# Residue by residue: a nanobody against a putative pre-16S rRNA nuclease

The target is a putative pre-16S rRNA nuclease from Candidatus Firestonebacteria; the sequence shown may be one domain of it.

Target sequence: MSLMGIDYGDKRIGVAITDELTGSAHPLKVIQNAVGIREIKKLAEEYGNVEKFVVGMPYNLKSEVAFKAKQVLLWIDKLKKEVNIPVETWDERFSTSEAKDILINADVSRKKRKEVIDKMAACIILQSYVDAQKSGKKGF

Starting nanobody, numbered sequentially from its first residue: EVQLVESGGGQVETGGSLRLSCQASGSTSSIVYMAWFRQRPGKEREFVATILIDDGVTTYGSSVKGRFTISRDNAKSTVYLQMNSLKPEDTAVYYCYARQKRRQSWGQGTQVTVSS

The predicted pose of the binder on its target:
Amino acid sequence: MSLMGIDYGDKRIGVAITDELTGSAHPLKVIQNAVGIREIKKLAEEYGNVEKFVVGMPYNLKSEVAFKAKQVLLWIDKLKKEVNIPVETWDERFSTSEAKDILINADVSRKKRKEVIDKMAACIILQSYVDAQKSGKKGF
Amino acid sequence: EVQLVESGGGQVETGGSLRLSCQASGSTSSIVYMAWFRQRPGKEREFVATILIDDGVTTYGSSVKGRFTISRDNAKSTVYLQMNSLKPEDTAVYYCYARQKRRQSWGQGTQVTVSS
Repeated sequence: MSLMGIDYGDKRIGVAITDELTGSAHPLKVIQNAVGIREIKKLAEEYGNVEKFVVGMPYNLKSEVAFKAKQVLLWIDKLKKEVNIPVETWDERFSTSEAKDILINADVSRKKRKEVIDKMAACIILQSYVDAQKSGKKGF
Repeated sequence: EVQLVESGGGQVETGGSLRLSCQASGSTSSIVYMAWFRQRPGKEREFVATILIDDGVTTYGSSVKGRFTISRDNAKSTVYLQMNSLKPEDTAVYYCYARQKRRQSWGQGTQVTVSS
């Protein structure tokens, strides 16, 4: 079974998926927000083995970030109505900045660069979640 | 439906370099991403690097980031792993991997041995 990571944005949504063997996150696709829920449902059906969505949440509670967090929660509510797959939120504080740093040396167009950044942000969110499950949630 | 053949493994001294190759054949047009995994002695198979086929986006495991580079040759359906600054702990069987939407394919593996 796989996890699907989601980096929600006003215009674009980044998507990542875990492999079934090691649980490592891999970047997958960018979707336009306008059709995002439909396309995510389609992706989950096409891949067949998605057991949970992990959606990044803004950490900072300053007024701009609080508005974004509300948008994400409203979007998650809509997603839950369309899929029978659990949805969990995860702290995204470093996902977009880290993805931008990784891609500074990439030789791609400005538009393609934004899509690559969104995919990488989703991947970082998902990998961070997976790492926390292995070390923090297992207990000893 | 997809067959993967690794090559380029071998023996090298600490600090040395090797370049692995993985050639895909069969239904290669449906591959979404390719990756390298490795299995160190007595350990489980672990992730090394990924490359998306459509746009070349890459990711790396933390133990190899900055030392290994995954790349591809679009014309030949071939993916490479350039391994630099090799350490004894990089000794492993390296496996090529290809993801289609519902299918996953593995190569037979190629041995890399890094001597002190």

Nobody has measured binding here: the structures and the effects of each change alike are computed by a structure prediction model.

## Arginine 99 to valine

In silico, the arginine 99 to valine variant's predicted affinity declines sharply relative to the baseline, which here is the starting nanobody. Arg99 sits in CDR3, the binder's third variable loop, where its side chain rests against the target's Tyr47. With valine there, the model finds no dependable placement for the residue, so no new contacts can be read. A likely reason is that valine, short and uncharged, cannot replace a long, positively charged side chain. The baseline stays as it was.

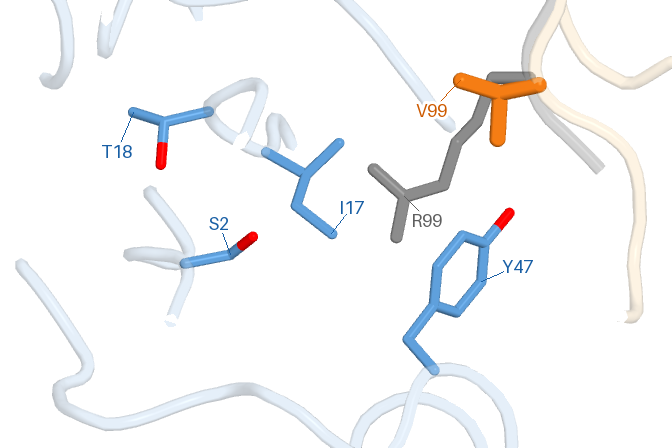
Arginine 99 to valine, laid onto the earlier design's pose, with the old side chain in gray, the new one in orange, and the target's Ser2, Ile17, Thr18 and Tyr47 in blue. Dashes in these pictures mark polar contacts in a single prediction; the discussion ignores those that don't recur across predictions.

## Arginine 102 to leucine

It is arginine 102 to leucine that is being evaluated, and the resulting binder is predicted to be a looser binder of the target than the baseline. Arg102 is also in CDR3. Its side chain hydrogen-bonds to the backbone of the target's Glu45 and Glu46 and lies against Glu46. Leu102 has no placement the model trusts. Leucine is similar in bulk but can neither form hydrogen bonds through its side chain nor offer a positive charge to two acidic residues, which probably accounts for the loss. The baseline is unchanged.

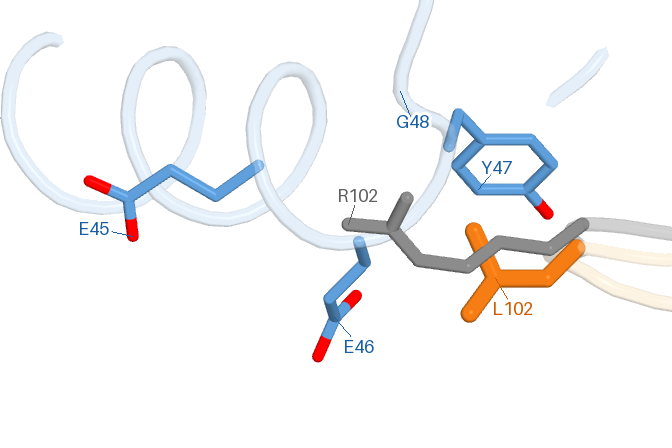
Arginine 102 to leucine, with the target's Glu45, Glu46, Tyr47 and Gly48.

## Leucine 52 to aspartate

The leucine 52 to aspartate variant's affinity for the target is estimated to be much higher than that of the baseline. Residue 52 lies in CDR2, the second variable loop. Leu52 rests against the target's Pro27 and Lys119. Asp52 instead hydrogen-bonds to the target's His26 and forms a salt bridge with Lys119. Elsewhere, the binder's Val57 gains contact with Lys119, while Arg99 loses its contact with the target's Tyr47. The gain plausibly comes from placing a negative charge beside a positively charged lysine, where leucine offered only a greasy surface. This variant becomes the new baseline, so Asp52 is carried forward.

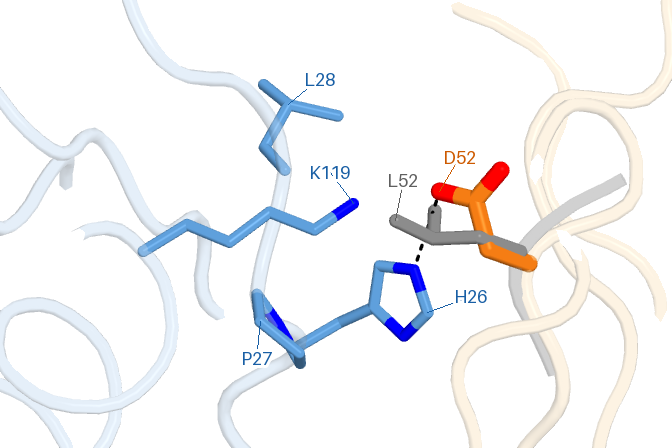
Leucine 52 to aspartate, with the target's His26, Pro27, Leu28 and Lys119.

## Tyrosine 33 to phenylalanine

Variant tyrosine 33 to phenylalanine, scored against the target: a predicted loss in affinity. Tyr33, in CDR1, the first variable loop, lies against the target's His26. Phe33 keeps that contact and adds one with the target's Ile17, so the contacts alone do not explain the drop. The only chemical difference is the missing hydroxyl group, and its polarity may matter here, although the baseline shows no hydrogen bond from it. Tyr33 stays, and so does the baseline.

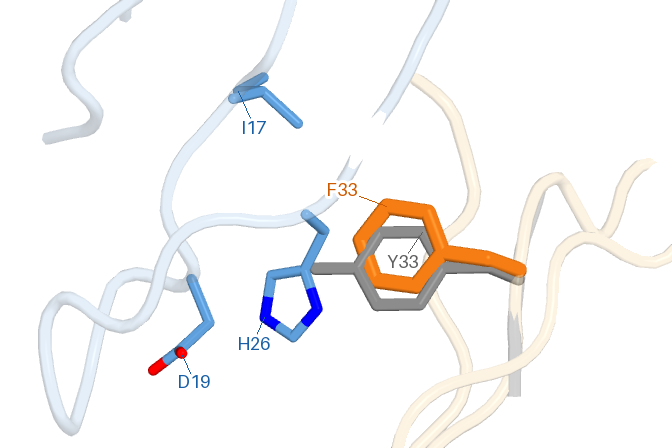
Tyrosine 33 to phenylalanine, with the target's Ile17, Asp19 and His26.

## Threonine 59 to isoleucine

In silico, the threonine 59 to isoleucine variant's predicted affinity improves over the baseline. Residue 59 follows shortly after Asp52 in CDR2, and Thr59 touches the target's Pro27 and Met120. Ile59 keeps both neighbors and adds the target's Ile102. Away from the substitution, the binder's Arg102 loses its hydrogen bond to the backbone of Glu46. The likely benefit is a larger, fully nonpolar side chain among nonpolar neighbors. This variant is the new baseline, now carrying Asp52 and Ile59.

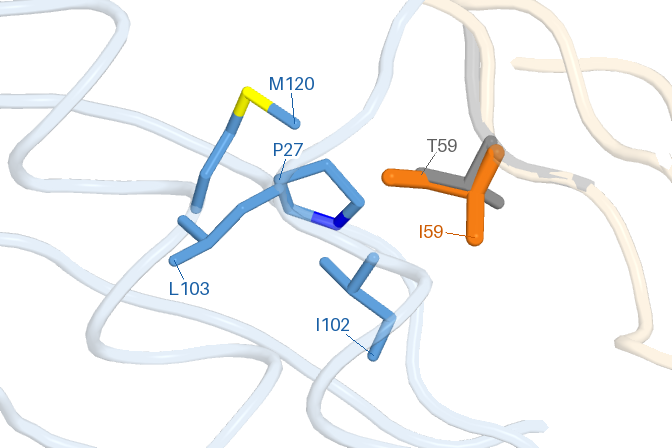
Threonine 59 to isoleucine, with the target's Pro27, Ile102, Leu103 and Met120.

## Aspartate 52 to asparagine

It is aspartate 52 to asparagine that is being evaluated, and the resulting binder is predicted to be a looser binder of the target than the baseline. Asp52 holds a salt bridge with the target's Lys119. Asn52 has nearly the same shape but no charge: it hydrogen-bonds to Lys119 and to the backbone of Pro27. The binder's Phe47 also gains contact with His26, while Phe37 loses Ser24, Tyr97 loses Asp19, and Arg99 loses a hydrogen bond to Ser2. The simplest inference is that a hydrogen bond to the lysine does not make up for the lost negative charge. The baseline keeps Asp52.

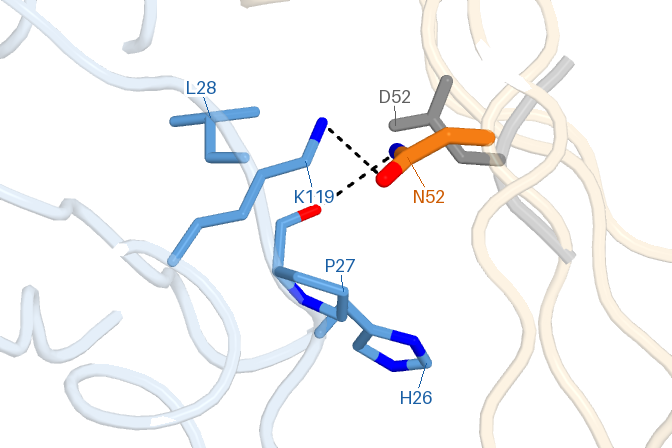
Aspartate 52 to asparagine, with the target's His26, Pro27, Leu28 and Lys119.

## Tyrosine 97 to threonine

The tyrosine 97 to threonine variant's affinity for the target is estimated to be lower than that of the baseline. Tyr97, at the start of CDR3, lies against the target's Asp19. Thr97 has no lasting contact with the target. Nearby, the binder's Arg102 gains a hydrogen bond to the backbone of Glu46, but Gln104 loses both its hydrogen bond to Glu20 and its contact with that residue. Threonine is probably too small to fill the space left by the aromatic ring. The baseline does not change.

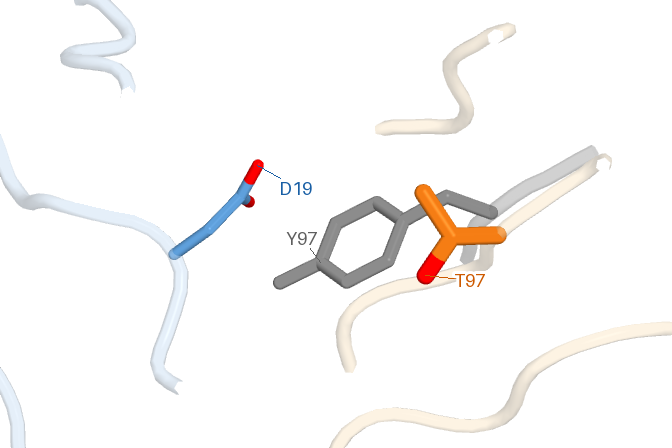
Tyrosine 97 to threonine, with the target's Asp19.

## Tyrosine 33 to aspartate

Variant tyrosine 33 to aspartate, scored against the target: a large predicted loss in affinity. In the baseline, Tyr33 still rests against the target's His26. Asp33 is given no reliable placement, so there are no new contacts to compare. Aspartate is polar, but it is small, charged and without an aromatic ring, so it likely cannot replace tyrosine's broad surface. The baseline retains Tyr33.

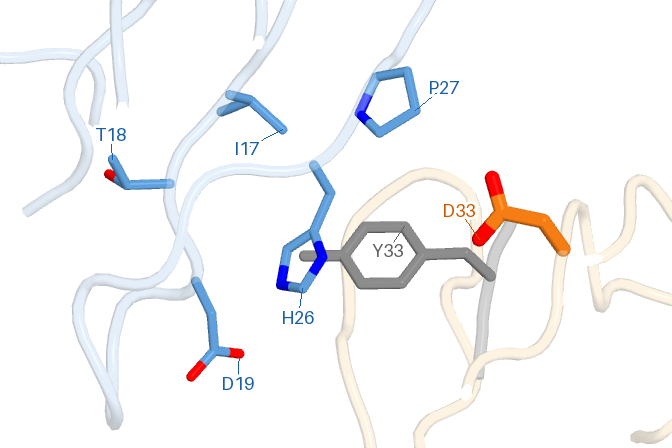
Tyrosine 33 to aspartate, with the target's Ile17, Thr18, Asp19, His26 and Pro27.

## Threonine 58 to isoleucine

In silico, the threonine 58 to isoleucine variant's predicted affinity improves over the baseline. Thr58, next to Ile59 in CDR2, sits at the edge of the interface, with only marginal contact with the target's Ile104, Asn105, Ala106, Asp107 and Met120. Ile58 has no steady contact with the target at all. The one gain listed elsewhere is the binder's Arg45 against Thr22. These contacts do not explain the improvement, and the cause remains open. The variant becomes the new baseline, which now carries Asp52, Ile58 and Ile59.

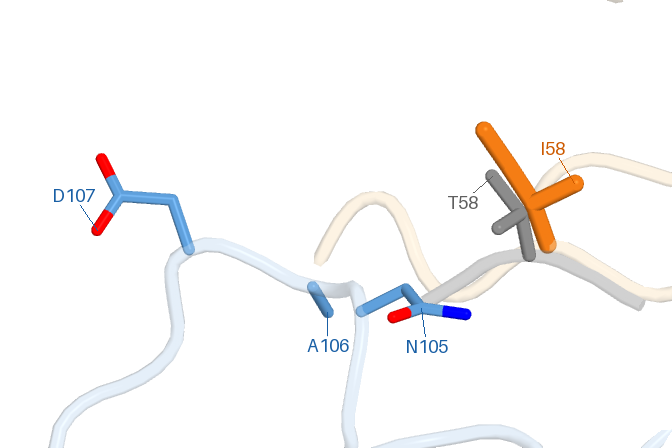
Threonine 58 to isoleucine, with the target's Asn105, Ala106 and Asp107.

## Arginine 99 to tyrosine

It is arginine 99 to tyrosine that is being evaluated, and the resulting binder is predicted to be a much looser binder of the target than the baseline. Arg99 is better connected in this baseline than in the starting design: it hydrogen-bonds to the target's Ser2 and to the backbone of Thr18, and it lies against Tyr47. Tyr99 has no placement the model is sure of. Tyrosine is large and can form hydrogen bonds, so size alone does not seem to be enough; the missing positive charge is a plausible cause, as it is for valine here. Arg99 remains in the baseline.

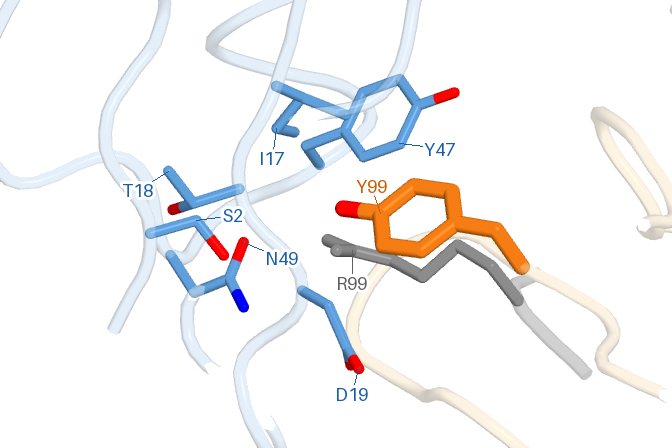
Arginine 99 to tyrosine, with the target's Ser2, Ile17, Thr18, Asp19, Tyr47 and Asn49.

## Aspartate 52 to leucine

The aspartate 52 to leucine variant's affinity for the target is estimated to be far lower than that of the baseline. This restores the starting residue, now in the company of Ile58 and Ile59. Asp52 hydrogen-bonds to the target's His26, lies against it, and forms a salt bridge with Lys119. Leu52 touches only Pro27. The binder's Phe47 gains contact with His26, but Thr50 loses its contact there, and Arg99 loses its hydrogen bond to Ser2. As before, the likely cost is the negative charge beside the lysine. The baseline holds on to Asp52.

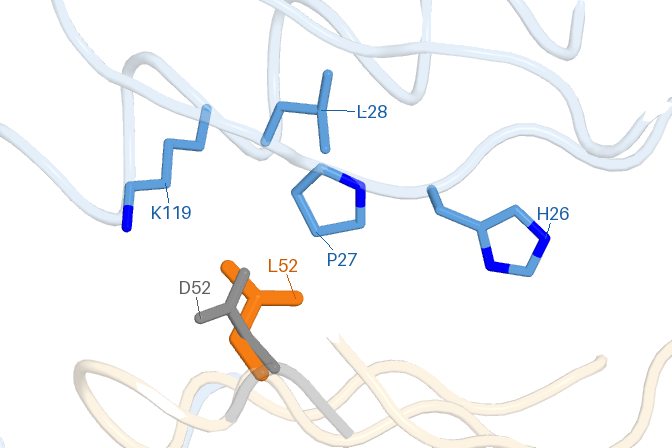
Aspartate 52 to leucine, with the target's His26, Pro27, Leu28 and Lys119.

## Isoleucine 51 to leucine

Variant isoleucine 51 to leucine, scored against the target: no real change in predicted affinity. Ile51 is in CDR2 beside Asp52, yet it makes only fleeting contact with the target's His26, and Leu51 does the same. The two side chains are equally nonpolar and equal in size, differing only in branching, which fits a neutral result. The baseline stays with Ile51.

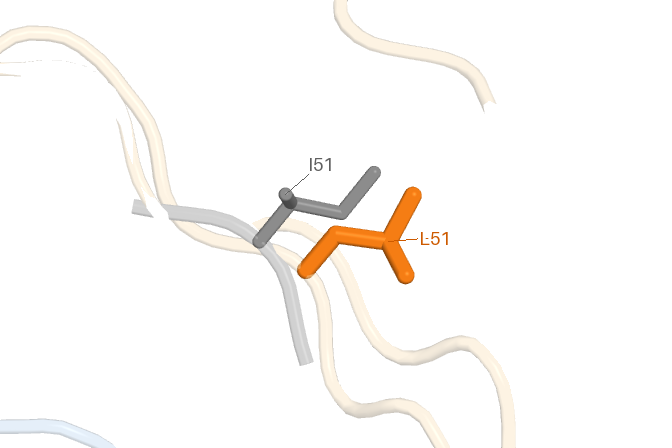
Isoleucine 51 to leucine, where no target residue is close enough to be drawn.

## Arginine 102 to lysine

In silico, the arginine 102 to lysine variant's predicted affinity is about on par with the baseline's. Arg102 hydrogen-bonds to the backbone of the target's Glu45 and lies against Glu46 and Tyr47. Lys102 keeps the contacts with Glu46 and Tyr47 but loses the side chain's hydrogen bond, while the residue's own backbone forms one to Asn49. Both side chains are long and positively charged, which probably suits this acidic patch either way. The baseline keeps Arg102.

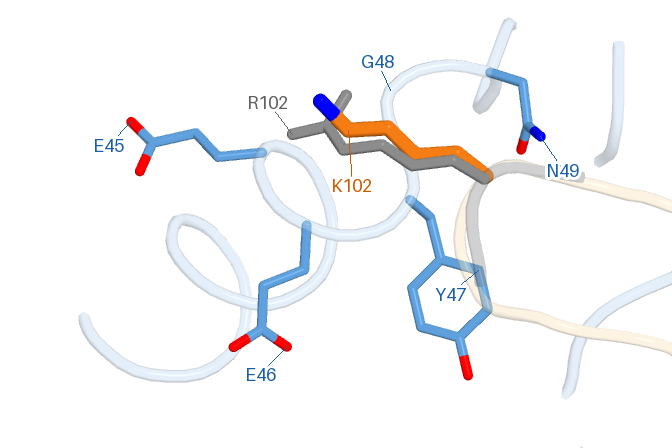
Arginine 102 to lysine, with the target's Glu45, Glu46, Tyr47, Gly48 and Asn49.

## Aspartate 55 to glycine

It is aspartate 55 to glycine that is being evaluated, and the resulting binder is predicted to be a much looser binder of the target than the baseline. Asp55, in CDR2, forms a salt bridge with the target's Lys119. Gly55 has no side chain to do so, and its backbone hydrogen-bonds to Asn105 instead. The whole binder shifts on the target. Phe47 gains His26 and Lys100, and the binder's Asp54 takes up a salt bridge with Lys119, but Phe37 loses Ser24, Arg45 loses Thr22, and Asp52 loses its hydrogen bond to His26. The missing charge at position 55 is the likely trigger, and neighboring Asp54 does not appear to compensate. The baseline is unchanged.

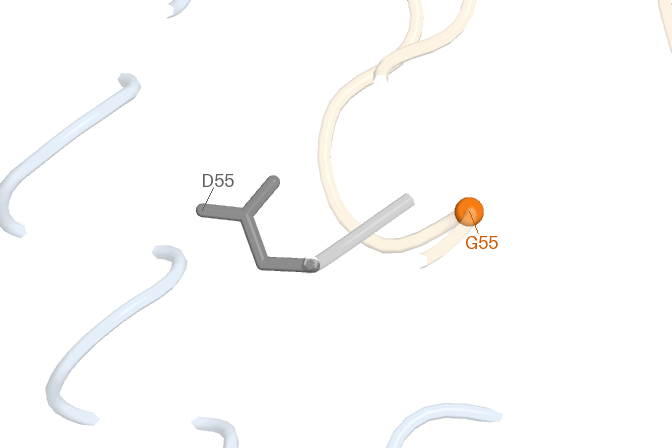
Aspartate 55 to glycine, with the old binder laid onto the new pose and no target residue close enough to be drawn.

## Aspartate 55 to tyrosine

The aspartate 55 to tyrosine variant's affinity for the target is estimated to be far lower than that of the baseline. Here the salt bridge from Asp55 to the target's Lys119 gives way to a broad ring lying against Lys112, Val116 and Lys119. The binder shifts again. Its Lys65 gains a salt bridge with Asp101 and its Tyr97 a hydrogen bond to Asp19, while Phe37 loses Asp19 and Arg45 loses Leu21 and Thr22. Tyr55 touches more residues than Asp55 did, so the lost negative charge probably outweighs the added surface. The baseline keeps Asp55.

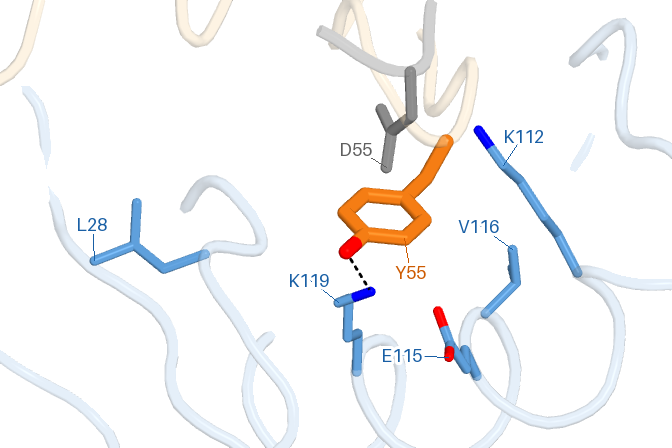
Aspartate 55 to tyrosine, with the target's Leu28, Lys112, Glu115, Val116 and Lys119.

## Isoleucine 59 to valine

Variant isoleucine 59 to valine, scored against the target: next to no change in predicted affinity. Ile59 rests against the target's Pro27 and Met120. Val59 keeps Pro27, loses Met120, and touches Lys100 and Ile102. Close by, the backbones of the binder's Ile58 and Tyr60 gain hydrogen bonds to the backbones of Leu103 and Asp101, and Tyr60 also meets Leu103. Both residues are branched and nonpolar, which may be what this spot needs. The baseline keeps Ile59.

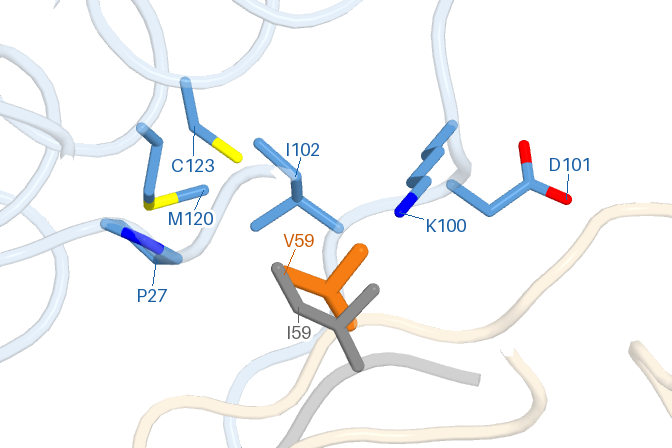
Isoleucine 59 to valine, with the target's Pro27, Lys100, Asp101, Ile102, Met120 and Cys123.

## Arginine 102 to tryptophan

In silico, the arginine 102 to tryptophan variant's predicted affinity declines sharply relative to the baseline. Arg102 contributes its hydrogen bond to the backbone of the target's Glu45 and its contacts with Glu46 and Tyr47. Trp102 has no placement that can be relied on. Tryptophan is bulky and uncharged, a probable mismatch for an acidic patch. The baseline stands.

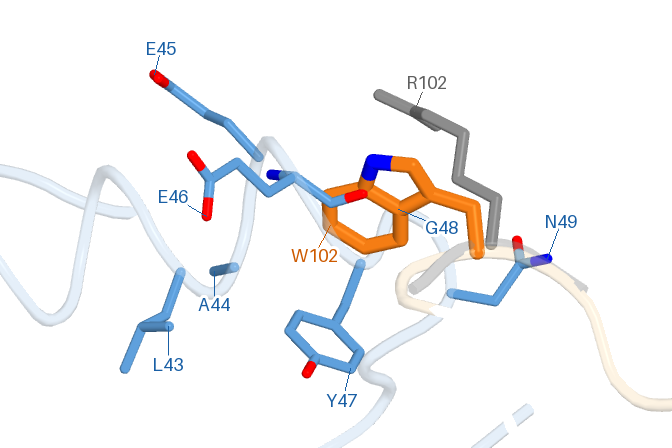
Arginine 102 to tryptophan, laid onto the earlier design's pose, with the target's Leu43, Ala44, Glu45, Glu46, Tyr47, Gly48 and Asn49.

## The best design

The overall best is the baseline carrying leucine 52 to aspartate, threonine 58 to isoleucine and threonine 59 to isoleucine. Its predicted affinity is far higher than the starting nanobody's, and the model is confident of its interface.

Final nanobody sequence: EVQLVESGGGQVETGGSLRLSCQASGSTSSIVYMAWFRQRPGKEREFVATIDIDDGVIIYGSSVKGRFTISRDNAKSTVYLQMNSLKPEDTAVYYCYARQKRRQSWGQGTQVTVSS

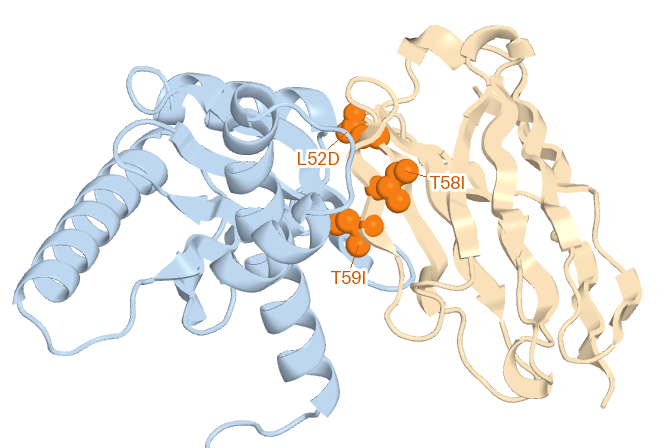
The whole final complex, with the target in pale blue, the binder in pale orange, and the side chains that differ from the start shown as orange spheres.

## What this target wants from a binder

The predictions favor a binder that matches charge with charge at two places. Around the target's Lys119, CDR2 needs acids. Aspartate at position 52 outdoes both leucine and asparagine, and aspartate at 55 outdoes both glycine and tyrosine. Avoid neutral replacements at either position, even those that keep the shape or add contacts.

At the target's Glu45 and Glu46, CDR3 needs a long, positively charged side chain at position 102. Arginine and lysine score about equally there, while leucine and tryptophan do worse. Position 99, near Ser2, Thr18 and Tyr47, favors arginine over both valine and tyrosine.

Tyrosine is the best residue tried at position 33, beside His26, and at 97, beside Asp19. At 33, losing only the hydroxyl already costs predicted affinity, and aspartate costs far more. At 97 only threonine has been tried, so the lesson there is narrower.

Position 59, facing Pro27 and Met120, favors a branched, nonpolar side chain: isoleucine improves on threonine, and valine matches it. Isoleucine also helps at 58, for reasons the contacts leave unclear. Position 51 tolerates a swap between isoleucine and leucine.

Other residues touch the target without having been varied, among them Lys101, which forms a salt bridge with Glu46, and Gln104, which hydrogen-bonds to Glu20. Keeping them is a sensible default, but their importance is untested even in the model.